User: The target is a PqqD family protein of the HPr-rel-A system from Neptunomonas qingdaonensis.

Target sequence: MCLINMVDDSSSVFYSSVINMSTALVSIFDDMAVVHEPECDKVRVLSKSVVTVLDYLNRGNKAEDQMLELIGKYCLSLSVHEKNQDESKAYLQHLIEQGIIKKLHDSL

Starting nanobody: QVQLQESGGGLVQPGGSLRLSCAASGDISGLVSMGWYRQSPGKQRELVATIYGSGTTAHVYSVKGRFTISRENAKNAWYLQMNSLKPEDTGVYYCHADFLGGGESWGQGTQVTVSS

Where is the site?

Reply: Numbering sequentially along each chain, the nanobody's CDR loops meet target helix residues including V51, D55, R59 and K73, while CDR2 and the framework lie against the target's V26–F29 strand. All structures and outcomes here are computed, with no experimental confirmation. Each round modifies the running best, and only improvements carry forward.

User: Round one makes G53→Q and L100→Y. G53 grazes target D55 and R59; L100, in CDR3, rests against target Y56, E69 and L70 and has a backbone hydrogen bond to K73. What happens?

Reply: The pair is predicted to bind far worse. No reliable pose emerges, and either larger side chain might crowd the interface.

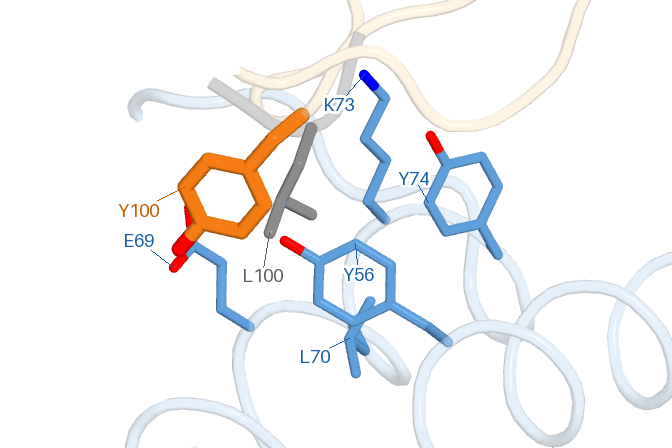
L100→Y overlaid on the earlier pose, with the old side chain gray, the new one orange, and target residues including Y56, E69 and L70 blue. Dashes in these pictures mark polar contacts in a single prediction; the description keeps to bonds found in a majority of the models.

User: What about D98→F and F99→L in CDR3? D98 forms a salt bridge with target K73 and a hydrogen bond with Y74; F99's backbone bonds to K73.

Reply: This underperforms in silico, and its placement is uncertain. Phenylalanine cannot reproduce aspartate's polar bonds, a plausible cost, though F99→L may contribute.

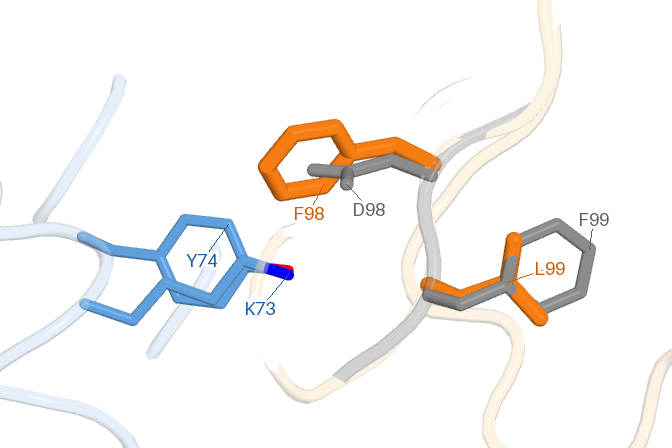
D98→F and F99→L on the earlier pose, beside target K73 and Y74.

User: And D98→I with Y52→K and S54→D? In CDR2, Y52 lies against target V51, T52 and D55, and S54 hydrogen-bonds to D55.

Reply: These are expected to reduce affinity sharply, with no dependable pose. Losing the aromatic ring, losing the salt bridge and placing an acid near target D55 could each hurt.

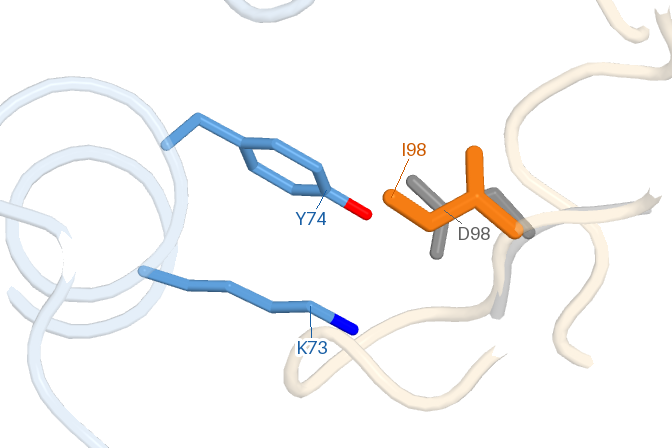
D98→I on the earlier pose, near target K73 and Y74.

User: Next come L100→D and G101→S, replacing the leucine against target Y56, E69 and L70 and a glycine without lasting contacts.

Reply: This is predicted to bind far better and becomes the running best. D100 keeps only the backbone bond to target K73. Binder S54 gains a hydrogen bond to target N58 and packing against N58 and R59. Meanwhile, binder L31 and T56 lose their bonds to target R59 and M21, and V32 leaves target Y74. Aspartate may suit the nearby lysine's positive charge, but no salt bridge appears for it, and neither replacement is isolated.

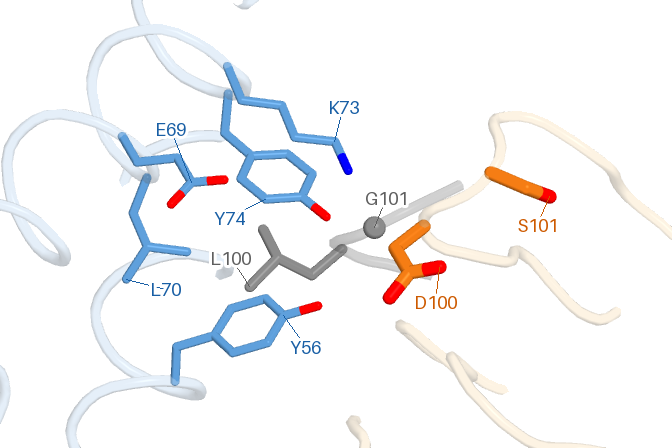
L100→D and G101→S, with target Y56, E69, L70 and K73.

User: How about Y52→R, T56→S and D100→F? Y52 now contacts target V51 and D55, T56 touches target M21 and bonds to D55, and D100 has its backbone bond.

Reply: By the model, this is much less likely to bind, and no clear pose forms. Arginine may cover the helix less well than tyrosine's flat ring, and removing the acid could add to the damage.

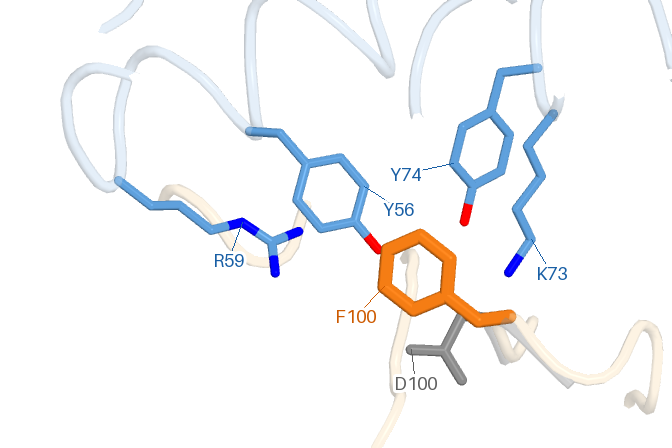
D100→F on the earlier pose, among target Y56, R59, K73 and Y74.

User: What of I28→L and T56→V? The binder's I28, in CDR1, has no persistent contact, while T56 meets target M21 and D55.

Reply: The pair underperforms in silico. V56 still touches target M21 but lacks the hydroxyl for D55, and L28 stays unengaged. Binder Y61 gains a backbone bond with target I28, while G53 loses its bond to target D55 and S54 its packing on R59. Weaker anchoring at D55 may be responsible.

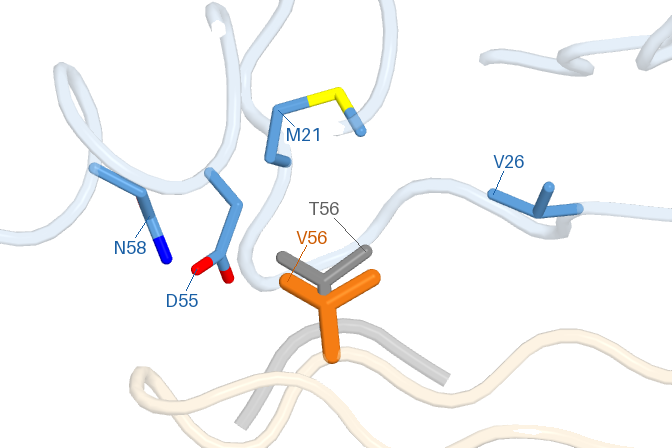
T56→V, with target M21, V26, D55 and N58.

User: Suppose the round makes L31→N, T57→S and A58→V. L31 brushes target R59, T57 brushes V26, and A58 sits against the strand's V26 and I28.

Reply: That is predicted to destabilize the complex greatly, leaving the pose unresolved. Branched valine may not fit where alanine does, although the other replacements cloud the cause.

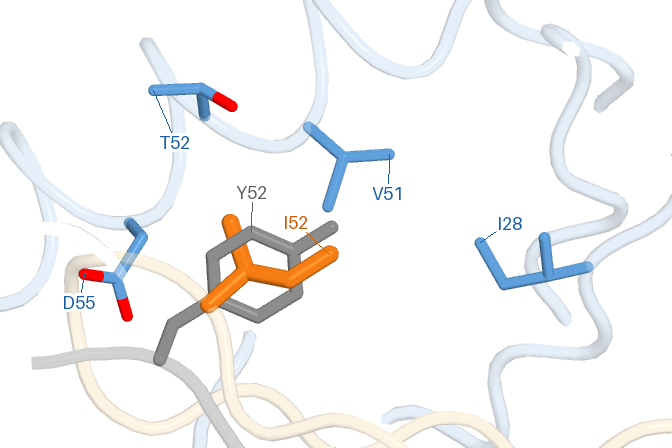
Y52→I, from a separate round, on the earlier pose near target V51, T52 and D55.

User: And that separate round, Y52→I with D100→G, which in order comes just before the one containing A58→V? It replaces the ring against target V51 and D55 and the aspartate beside K73.

Reply: It is predicted to bind far worse than the same running best, without a settled pose. Isoleucine is hydrophobic too, so the ring's shape may matter, but glycine could also loosen CDR3.

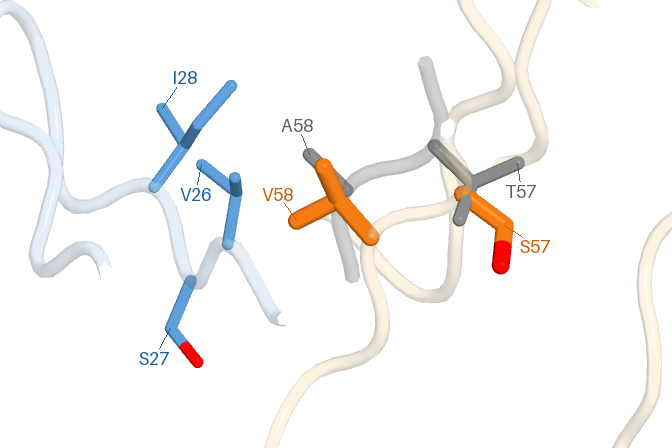
A58→V and T57→S, beside target V26, S27 and I28.

User: What if T56→V comes with T57→P? These CDR2 threonines contact target M21 and D55, and lightly V26, respectively.

Reply: This is expected to enhance affinity, and both replacements carry forward. V56 rests on target M21, and P57 only skims V26. Binder L31 regains its backbone bond to target R59 and Y61 adds one with target I28, though S54 stops packing on R59. Proline may favorably stiffen the loop; valine's value is unclear, since it also appears in a losing pair.

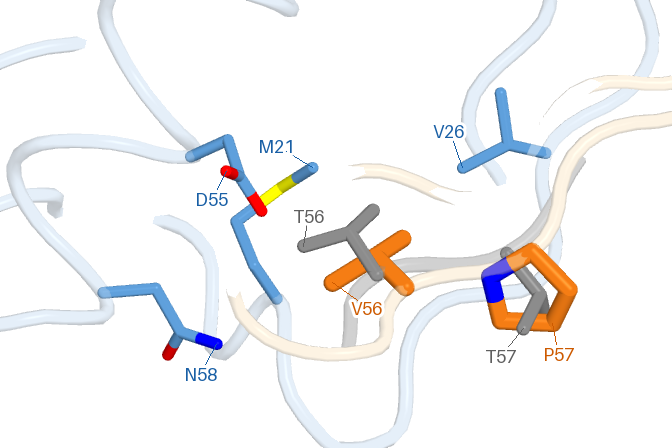
T56→V and T57→P, with target M21, V26, D55 and N58.

User: Now Y52→K, G53→I and G55→L? All three original residues meet target D55: Y52 by packing, G53 through a backbone bond, G55 only faintly.

Reply: The variant underperforms heavily in silico and cannot be placed reliably. Besides removing the ring, it adds bulk where the loop may need glycine's compactness.

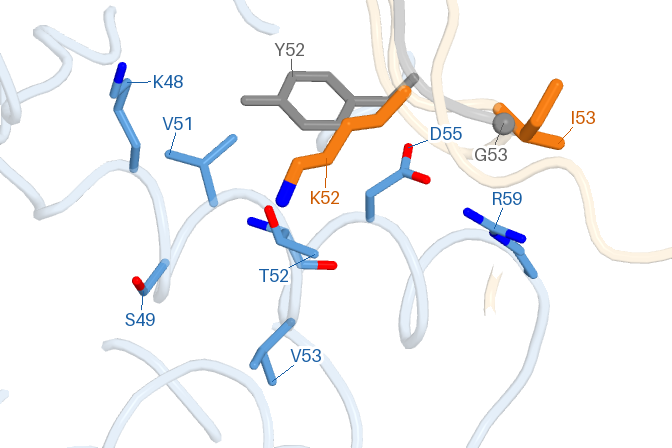
Y52→K and G53→I on the earlier pose, facing target V51, T52, D55 and R59.

User: And P57→Q with A58→F, where P57 skims target V26 and A58 contacts target V26 and I28?

Reply: Predicted binding is far worse, with no trustworthy pose. Phenylalanine probably crowds the strand, and proline's restraint is also gone.

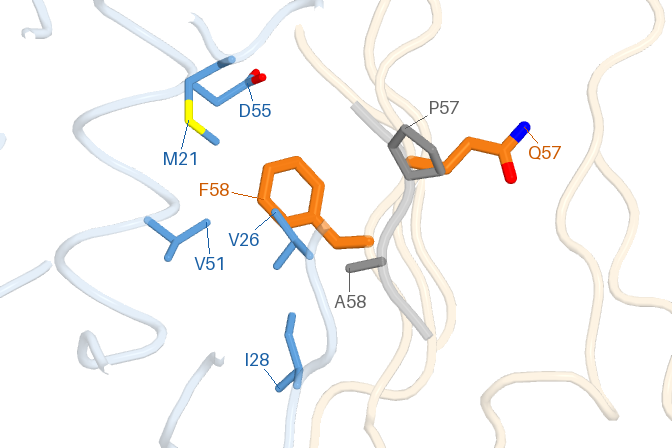
A58→F and P57→Q, near target M21, V26, I28 and V51.

User: What about S54→R, A58→L and S101→R? S54 bonds to target D55 and N58, A58 faces the strand, and S101 grazes target K73.

Reply: These are expected to reduce affinity greatly, and the pose is undetermined. The arginines could be repelled by target R59 and K73, while leucine again enlarges position 58.

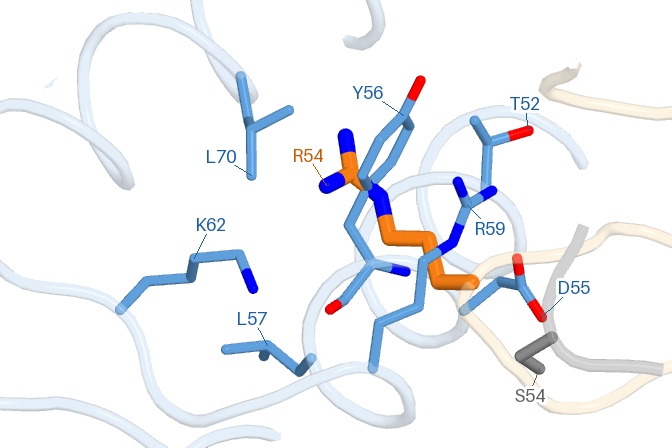
S54→R on the earlier pose, near target D55, Y56 and R59.

User: Consider V56→I, D100→L and G103→A. V56 touches target M21, D100's backbone bonds to K73, and G103 has no regular partner.

Reply: This is much less likely to bind, by the model. Yet those contacts survive, I56 adds packing on target N58 and L100 on Y74, and A103 stays free. The contacts don't explain the drop, though it fits a preference for aspartate at 100.

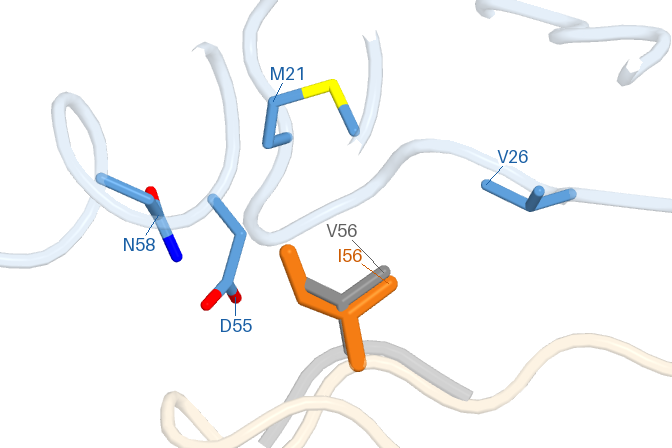
V56→I, with target M21, V26, D55 and N58.

User: How do L31→Y, G53→F and S54→G fare? The originals hydrogen-bond to target R59, to D55, and to both D55 and N58, respectively.

Reply: They are predicted to destabilize the complex severely, and no convincing pose remains. Serine's lost hydroxyl and two bulky rings are all plausible causes.

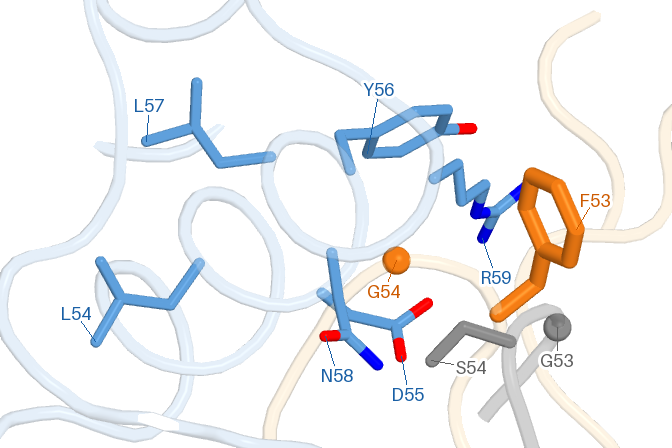
S54→G and G53→F on the earlier pose, beside target D55, N58 and R59.

User: And I28→L, L31→I and S33→D in CDR1? Only L31 has a steady contact, its backbone bond to target R59.

Reply: This outperforms the running best in silico and takes its place. I31 keeps that bond, while L28 and D33 make no lasting contact. The contacts offer no explanation; loop shape or charge might contribute.

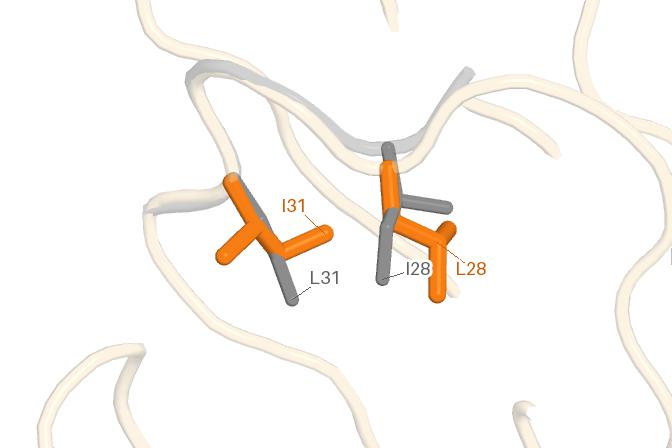
L31→I and I28→L, with no target residue near enough to draw.

User: What about Y52→N and P57→L, replacing the ring against target V51 and D55 and the proline near V26?

Reply: The pair is predicted to bind far worse, with its position uncertain. Asparagine offers less packing surface, and leucine may relax the loop.

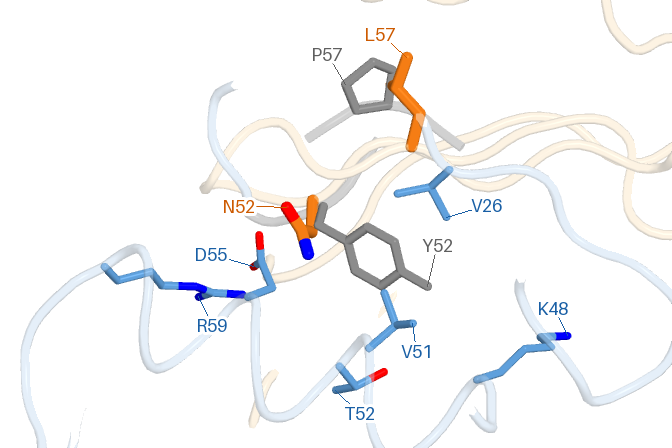
Y52→N and P57→L on the earlier pose, with target V26, V51 and D55.

User: Which design is best overall?

Reply: The one carrying I28→L, L31→I, S33→D, T56→V, T57→P, L100→D and G101→S. It is predicted to bind far better than the start, with a confidently modelled interface.

Its sequence: QVQLQESGGGLVQPGGSLRLSCAASGDLSGIVDMGWYRQSPGKQRELVATIYGSGVPAHVYSVKGRFTISRENAKNAWYLQMNSLKPEDTGVYYCHADFDSGGESWGQGTQVTVSS

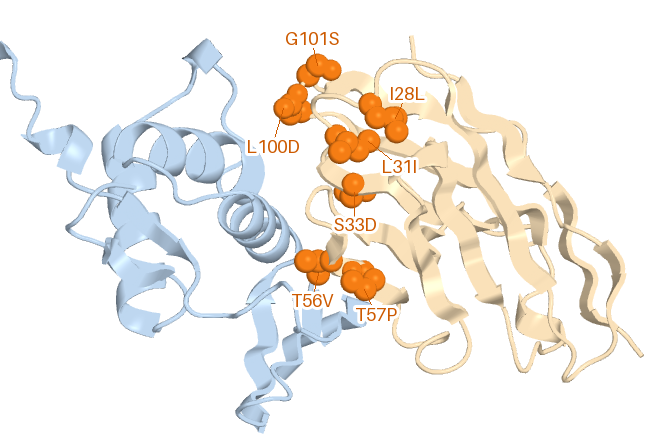
The final complex, target pale blue and binder pale orange, with changed side chains as orange spheres.

User: What does this target want from a binder?

Reply: The predictions favor a close-fitting CDR2: tyrosine at 52 against target V51 and D55, glycine at 53 and serine at 54 bonding to D55, with serine also reaching N58, and a small alanine at 58 against target V26 and I28. Valine at 56, on target M21, is favored alongside proline at 57.

Binder H59 and Y61 pair with the target strand's backbone, while L47 and V60 supply hydrophobic packing on target I28. Backbone bonds also link binder 31 and 32 to target R59, and binder 100, preferably aspartate, to K73.

The predictions disfavor replacing Y52, enlarging 53 or 58, charging 54, or removing the acids at 98 and 100. Because every round combines replacements, each single-position preference remains an inference.